Researcher: The chemical problem here is a mixed surface. The target offers greasy and aromatic side chains from a helix and several strands, beside strand backbone that is open to pairing. A binder has to bury the first without leaving the polar groups of the second unsatisfied. The target is the competence protein ComK from Staphylococcus, a regulator that switches on DNA-uptake genes; the sequence may be one domain of it.
Target, ComK: MKVFLESRHLSLTLQTKQAKHLLKIRKLVPIFINSDITLFPIKPQRSPIQYYINAIPITGLKSKGTQTIIYFENATYITVNAPYLFIHKKWQESLTLSHHST
Starting binder, a nanobody: QVKLQESGGGLVQPGESLTLSCAVSVRWFDLLWMGWYRQAPGKQREMVASIEDSPKKDYLDSVKGRFTVSRDNTKNTVKLQMNSLKPEDTAIYYCNALQMGPHFIAFYWGQGTQVTVSS

This is the structural model for those sequences.
Amino acid sequence: MKVFLESRHLSLTLQTKQAKHLLKIRKLVPIFINSDITLFPIKPQRSPIQYYINAIPITGLKSKGTQTIIYFENATYITVNAPYLFIHKKWQESLTLSHHST
Amino acid sequence: QVKLQESGGGLVQPGESLTLSCAVSVRWFDLLWMGWYRQAPGKQREMVASIEDSPKKDYLDSVKGRFTVSRDNTKNTVKLQMNSLKPEDTAIYYCNALQMGPHFIAFYWGQGTQVTVSS
């Protein structure tokens, strides 16, 4: 993530500090990039797979047992191993961050 | 489903060479951005080398001219050639894959391979 943001002239430390302050959260902090892209993490850093989801194109969520289906613009979707209420919270946090930052 | 398996680590003397290899278990390997990271005891994980799908390469300044990253899209492998090894290169080396989806970014990590350069 750090290297990815630096290629876009962004600082992970700065983006994370601003988002933690605004959202009053300490972990799994959304990252603002621009008006079209705000990414939220769904897995801890020690996981062998780290997913970051763009909240901006999300059009809906559906619970699937212990998983969540995330629907996007263009009738695409992904299924993630995270509870519905967690994903919904991260989606709303990301929209708040995006609104504040634009 | 994406599995990364590193190999080729070991114990060497200063000035010697090693080749690290990473096998990647996906058929869309040619779309991945690949990288090598390292973590020494008590230090943060740092990027050592990266290779994009358009094979643009990038290196940590301290390894430029000594390390070479390469990929073989027919064998789904990434290699790190490490020449003129120094004690400060001692670390666990991790293979990393970056998947750029239309609405997500995924980072996949291997388990790591130990490289030890005797002082």
Both chains are numbered sequentially as shown. How does the nanobody sit on this surface?

Modeller: Mostly through CDR3, its longest loop. The backbones of binder H103, I105, F107 and W109 hydrogen-bond with those of target N54, Y52, Q50 and P48. Between and around those pairings, side chains cover target M1, F4, I49, Y51, I53, P57 and F72, while framework M47 rests on V3. Every structure and every binding effect discussed here is a computed prediction, not a measurement.

Researcher: Step 1 is I105->T. In mid-CDR3, I105 covers target F4 with its side chain and pairs with Y52 through its backbone. What does threonine do there?

Modeller: It underperforms the parent in silico, so the parent stays. The model gives no trustworthy placement for T105, so its contacts can't be read. A likely reason is that threonine is smaller and more polar than isoleucine, a poor trade beside a phenylalanine.

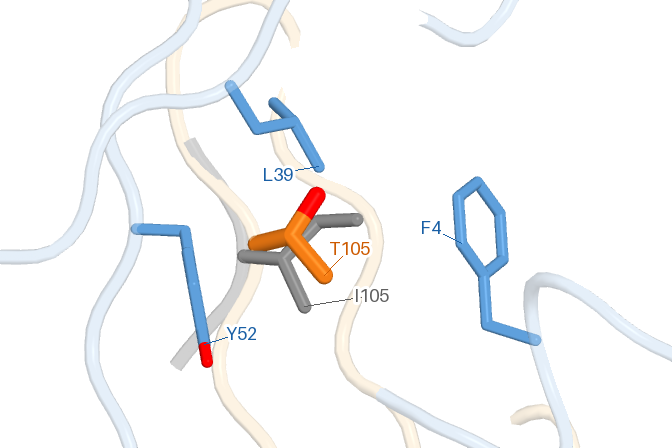
Close-up of I105->T with target residues F4, L39 and Y52; the old side chain is gray, the new one orange and the target blue. Only one of the repeated predictions is pictured each time, with dashes for its possible hydrogen bonds; a bond that most other predictions lack is treated as absent in the text.

Researcher: Step 2 pairs I105->H with F107->S. I105 has the contacts just described; F107, near the end of CDR3, lies against target M1, Q50 and Y52 and pairs with the Q50 backbone.

Modeller: The double variant is expected to be a weaker binder, and the parent is kept. Neither new residue is placed reliably. Both substitutions swap a greasy side chain for a polar one, which may cost buried contact, but the step can't divide the blame.

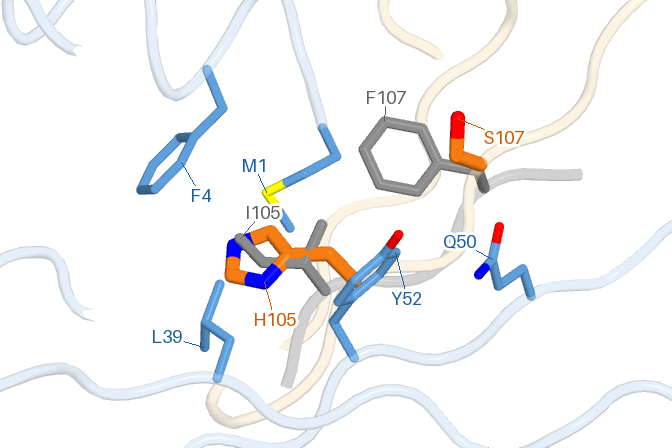
Close-up of I105->H and F107->S with target residues M1, F4, L39, Q50 and Y52.

Researcher: Step 3 combines I105->A with Y108->F. Y108, at the end of CDR3, packs against target I49. Alanine keeps position 105 nonpolar but small; phenylalanine only removes a hydroxyl.

Modeller: In silico, this pair also falls short of the parent, which remains in place. No dependable contacts emerge for A105 or F108. Alanine's lost bulk could explain the drop, though the missing hydroxyl at 108 can't be excluded.

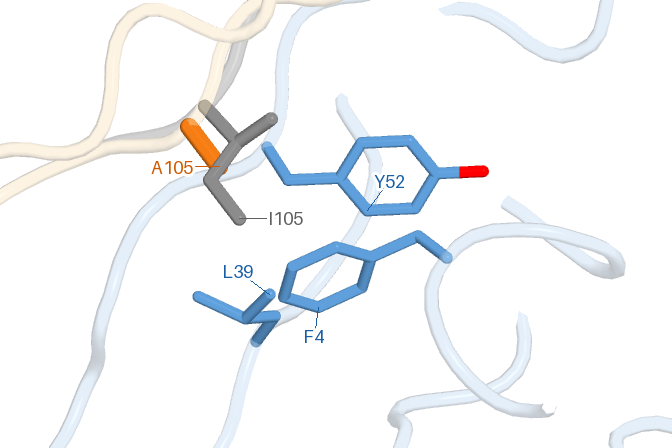
Close-up of I105->A with target residues F4, L39 and Y52.

Researcher: Step 4 makes F104->L and Y108->R together. F104 packs on target Y51 and I53, and Y108 on I49.

Modeller: Expect a weaker binder; the parent doesn't change. The interface is predicted too loosely to say where L104 and R108 go. Leucine gives up an aromatic ring and arginine brings a charge to a greasy contact, so either could be responsible.

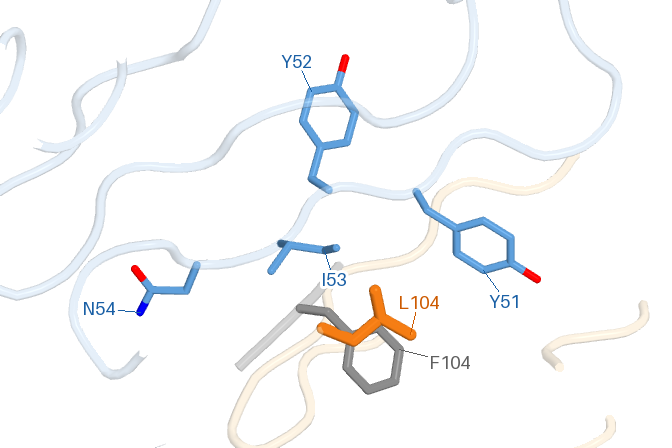
Close-up of F104->L with target residues Y51, Y52, I53 and N54.

Researcher: Step 5 tests position 104 alone, with F104->K. The ring on Y51 and I53 gives way to a long, positively charged chain.

Modeller: K104 underperforms in silico, and the parent holds. Its position is not resolved with any confidence. Here the effect belongs to one substitution, and the plausible cause is a charge placed where the phenylalanine had nonpolar contacts.

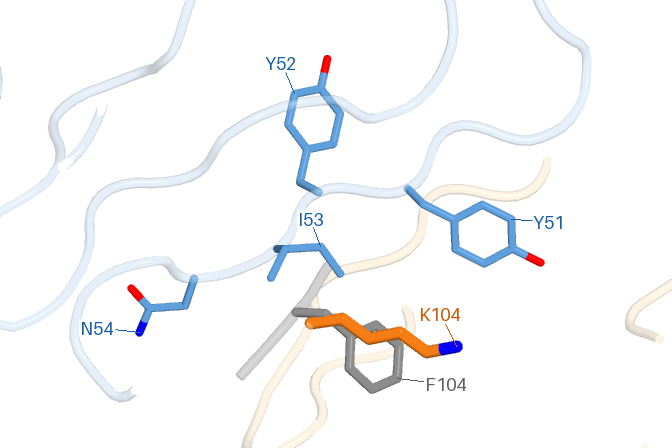
Close-up of F104->K with target residues Y51, Y52, I53 and N54.

Researcher: Step 6 returns to I105->T, now with Y108->V. The old residues cover target F4 and I49 respectively, and I105 also pairs with Y52.

Modeller: This variant, too, is expected to be a weaker binder than the parent, which is retained. The model is unsure of both new side chains. Threonine at 105 already does worse alone, so the result says little about valine at 108.

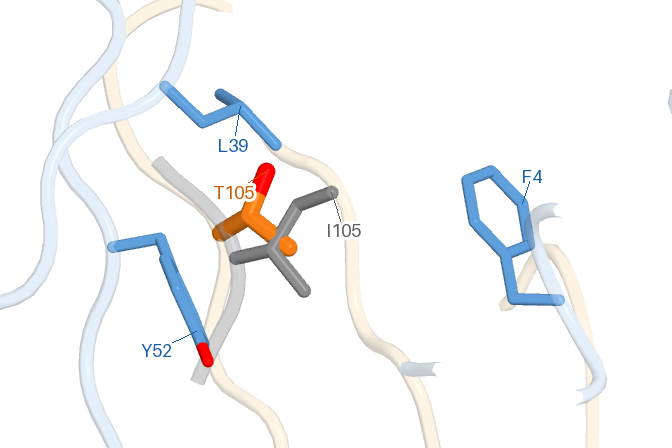
Close-up of I105->T with target residues F4, L39 and Y52.

Researcher: Step 7 is H103->I. H103, early in CDR3, touches target P57 and F72, and its backbone pairs with N54. Isoleucine is greasier but has no ring.

Modeller: The parent outperforms it in silico and is carried forward. I103 has no well-defined position in the prediction. Perhaps a flat ring suits proline and phenylalanine better than a branched chain does.

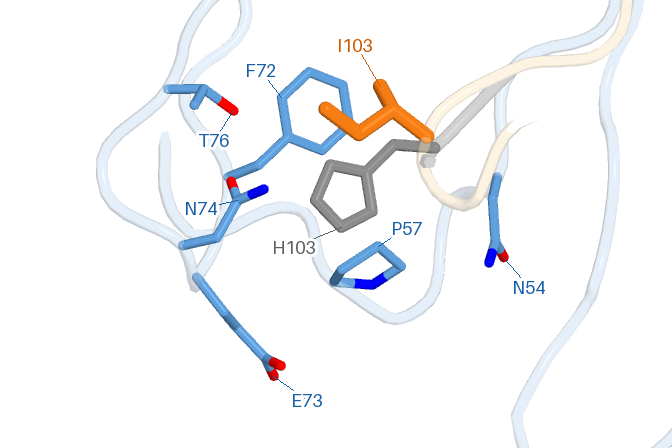
Close-up of H103->I with target residues N54, P57, F72, E73, N74 and T76.

Researcher: Step 8 joins I105->R to A106->G. I105 covers target F4 and pairs with Y52; A106 makes a small contact with Y51.

Modeller: It is expected to be a weaker binder, leaving the parent as it was. No contacts can be assigned to R105 or G106. Arginine puts a charge where isoleucine met a phenylalanine, while glycine strips away the little side chain at 106; the two effects stay tangled.

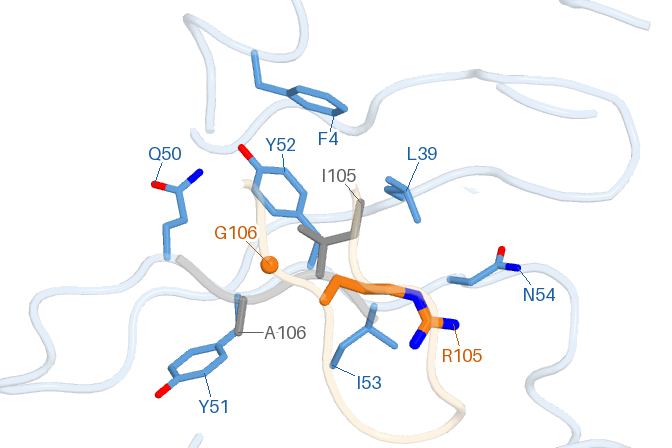
Close-up of I105->R and A106->G with target residues F4, L39, Q50, Y51, Y52, I53 and N54.

Researcher: Step 9 changes two aromatics, F104->H and F107->W. F104 packs on target Y51 and I53; F107 lies on M1, Q50 and Y52 and pairs with the Q50 backbone.

Modeller: The pair underperforms in silico, and the parent is unchanged. Neither ring settles into a believable position. Histidine is more polar than phenylalanine and tryptophan is bulkier, so there are two candidate causes and no way to choose.

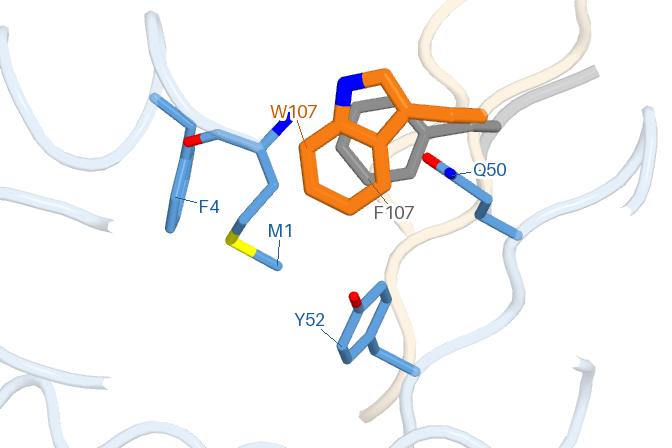
Close-up of F107->W with target residues M1, F4, Q50 and Y52.

Researcher: Step 10 isolates position 107 with F107->A, removing the ring from M1, Q50 and Y52. How much does that ring matter?

Modeller: Hardly at all, by this prediction: A107 is expected to bind about as well as the parent, which stays. The backbone bond to Q50 survives, but the side-chain contacts go. Elsewhere, binder W33 now covers target F4 and F104 reaches I78, while W109 loses its packing on P48 and D58 comes near E6, which carries the same negative charge. The new packing may offset what the ring gave.

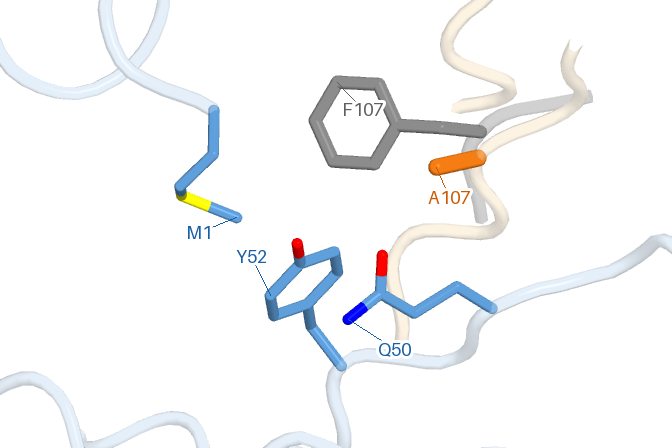
Close-up of F107->A with target residues M1, Q50 and Y52.

Researcher: Step 11 is F107->Q, at the same position and against the same parent. The ring over M1, Q50 and Y52 becomes a polar amide.

Modeller: Glutamine outperforms the parent in silico and becomes the new parent. Its side chain hydrogen-bonds to the M1 backbone and to Q50, and the backbone bond to Q50 remains. W33 and S50 also gain contact with target V3, though W109 again loses P48 and D58 again sits near E6. The likely gain is that an amide can satisfy polar groups that a phenyl ring cannot.

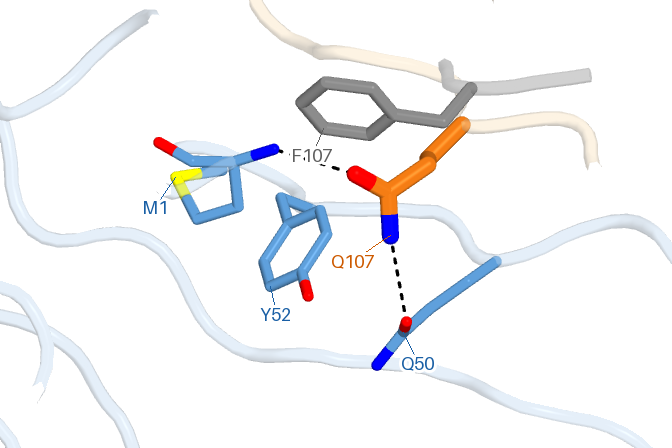
Close-up of F107->Q with target residues M1, Q50 and Y52.

Researcher: Step 12 places I105->T and Y108->H on the Q107 parent. There, I105 touches both M1 and F4 of the target and still pairs with Y52; Y108 remains on I49.

Modeller: This is expected to be a far weaker binder, so the Q107 design is kept. The predicted interface no longer supports a reading of either residue. Both changes add polarity at greasy contacts, a reasonable but unseparated explanation.

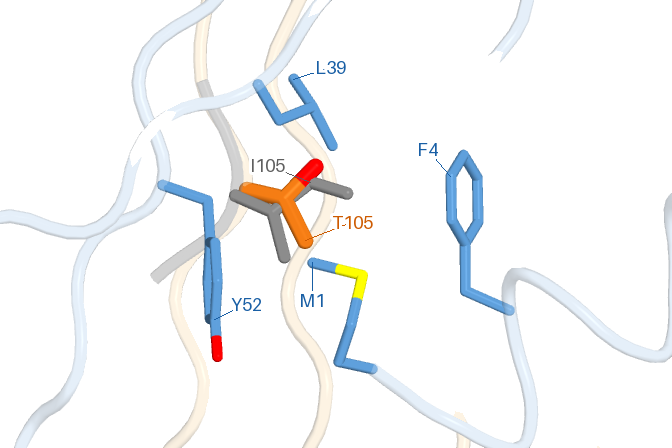
Close-up of I105->T with target residues M1, F4, L39 and Y52.

Researcher: Step 13 combines W33->F in CDR1 with H103->L in CDR3. W33 spans target V3, F4 and S7; H103 touches P57 and F72 and pairs with N54.

Modeller: The double variant underperforms in silico, and the parent carries on. F33 and L103 are both left without a reliable placement. Phenylalanine is smaller than tryptophan and leucine lacks a ring, so lost aromatic surface could contribute at either site.

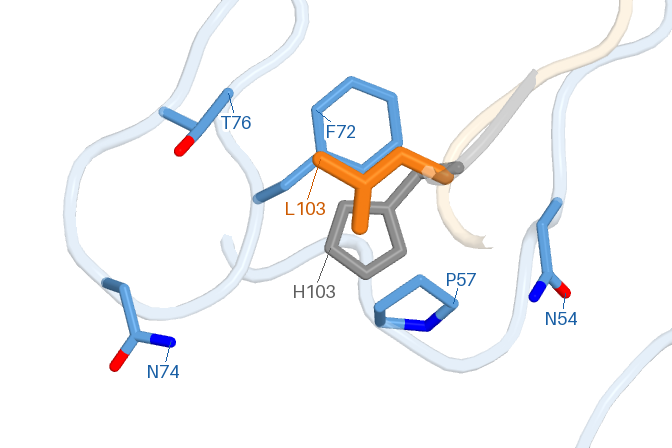
Close-up of H103->L with target residues N54, P57, F72, N74 and T76.

Researcher: Step 14 is H103->F with A106->I. H103 has the same contacts as before, and A106 rests lightly on target Y51. Both new side chains are larger and greasier.

Modeller: Together they are expected to make a far stronger binder, and this design becomes the parent. F103 keeps the N54 pairing and the contacts with P57 and F72, and adds T76. I106 stays on Y51. More nonpolar surface at a largely greasy site is the probable reason, but the share owed to each substitution is unknown.

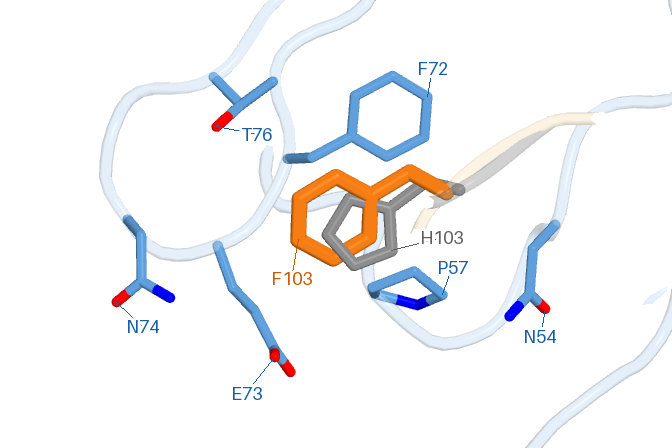
Close-up of H103->F with target residues N54, P57, F72, E73, N74 and T76.

Researcher: Step 15 tries L98->F and F103->D on that parent. L98, at the start of CDR3, only grazes target M1 and F4. F103 packs on P57, F72 and T76 and pairs with N54.

Modeller: Expect a weaker binder; the parent stays. F98 does pack on M1, and D103 gains hydrogen bonds to N74 and T76 while keeping F72 and the N54 pairing. But D103 loses P57, Q107 loses its bond to the M1 backbone, and I105 trades M1 for Y52. The new polar bonds may not repay the lost contacts, even with D58 no longer near E6.

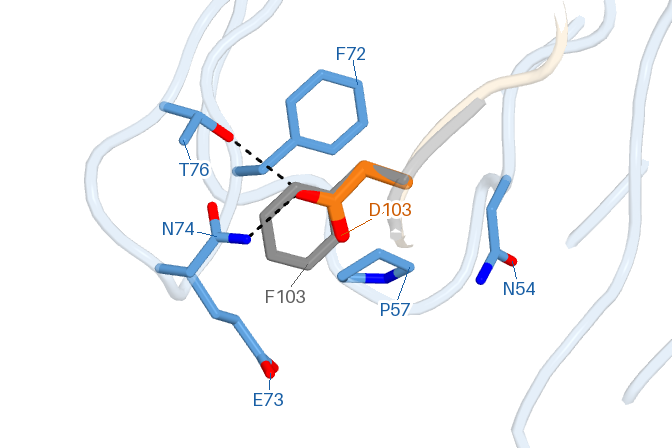
Close-up of F103->D with target residues N54, P57, F72, E73, N74 and T76.

Researcher: Step 16 makes W33->H and Y108->E. W33 covers target V3, F4 and S7, and Y108 packs on I49.

Modeller: In silico, the result falls far below the parent, which is retained. H33 has no lasting contact with the target, whereas E108 still packs on I49. I105 again shifts from M1 to Y52. Losing the broad tryptophan surface is a likely factor, though the new negative charge at 108 may matter too.

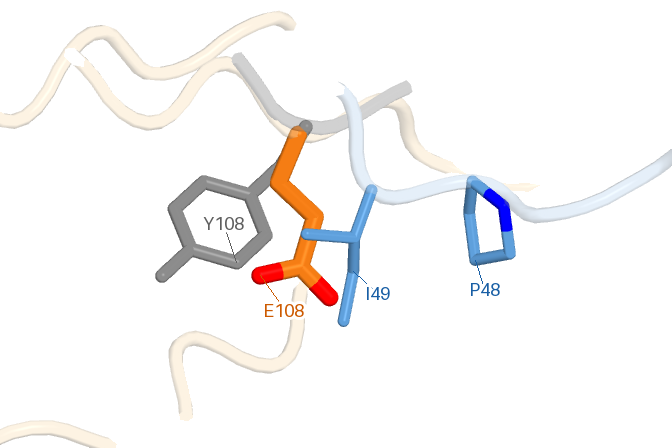
Close-up of Y108->E with target residues P48 and I49.

Researcher: Step 17 is D30->P in CDR1 with K57->T in CDR2. Neither old residue holds a steady contact with the target.

Modeller: The pair outperforms the parent in silico and replaces it. P30 and T57 don't touch the target steadily either, and F103 even loses T76. The contacts therefore don't explain the gain, and it can't be assigned to one substitution.

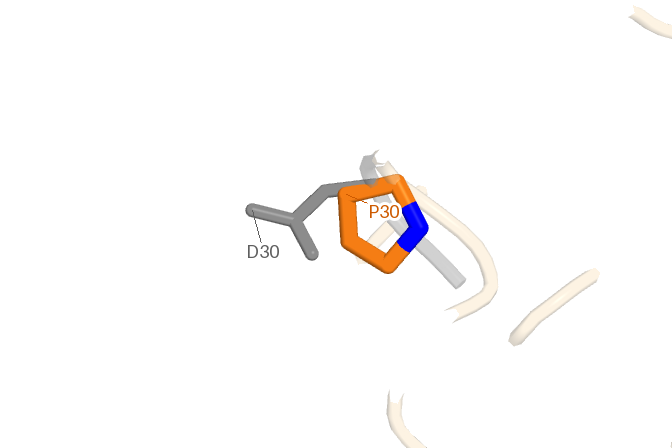
Close-up of D30->P, where no target residue is close enough to be drawn.

Researcher: Which design stands at the end, and what does this target want from a binder?

Modeller: The last parent is the overall best. It carries D30->P, K57->T, H103->F, A106->I and F107->Q, and is expected to be a far stronger binder than the start.
Final binder: QVKLQESGGGLVQPGESLTLSCAVSVRWFPLLWMGWYRQAPGKQREMVASIEDSPKTDYLDSVKGRFTVSRDNTKNTVKLQMNSLKPEDTAIYYCNALQMGPFFIIQYWGQGTQVTVSS

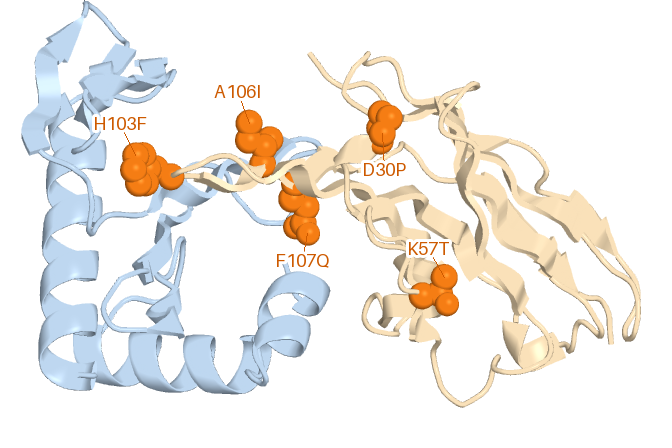
The whole final complex, with the target pale blue, the binder pale orange and the side chains that differ from the start as orange spheres.

Researcher: And position by position?

Modeller: The predictions favor a CDR3 that pairs its backbone with target P48, Q50, Y52 and N54 while its side chains cover the grease.

Position 105 wants a bulky nonpolar side chain against M1 and F4: threonine fails alone, and alanine, histidine and arginine fail in company. Position 104 favors phenylalanine near I53 and I78; lysine fails alone, leucine and histidine only in pairs. At 103, phenylalanine is favored over P57 and F72, although its gain arrives together with isoleucine at 106. Isoleucine at 103 does worse than histidine, so greasiness alone isn't enough there.

Position 107 is the exception. It tolerates alanine and prefers glutamine, whose amide can bond with the M1 backbone and Q50. Tryptophan at 33, over V3 and F4, and tyrosine at 108, on I49, look worth keeping, but every change to them comes with another substitution.

What to avoid is charge or added polarity at 104 and 105, and the loss of the ring at 103. D58 near the target's E6 is a possible liability that no substitution tests. The benefit from positions 30 and 57 is a reminder that residues outside the contacts can still shift a prediction, for reasons the contacts don't show.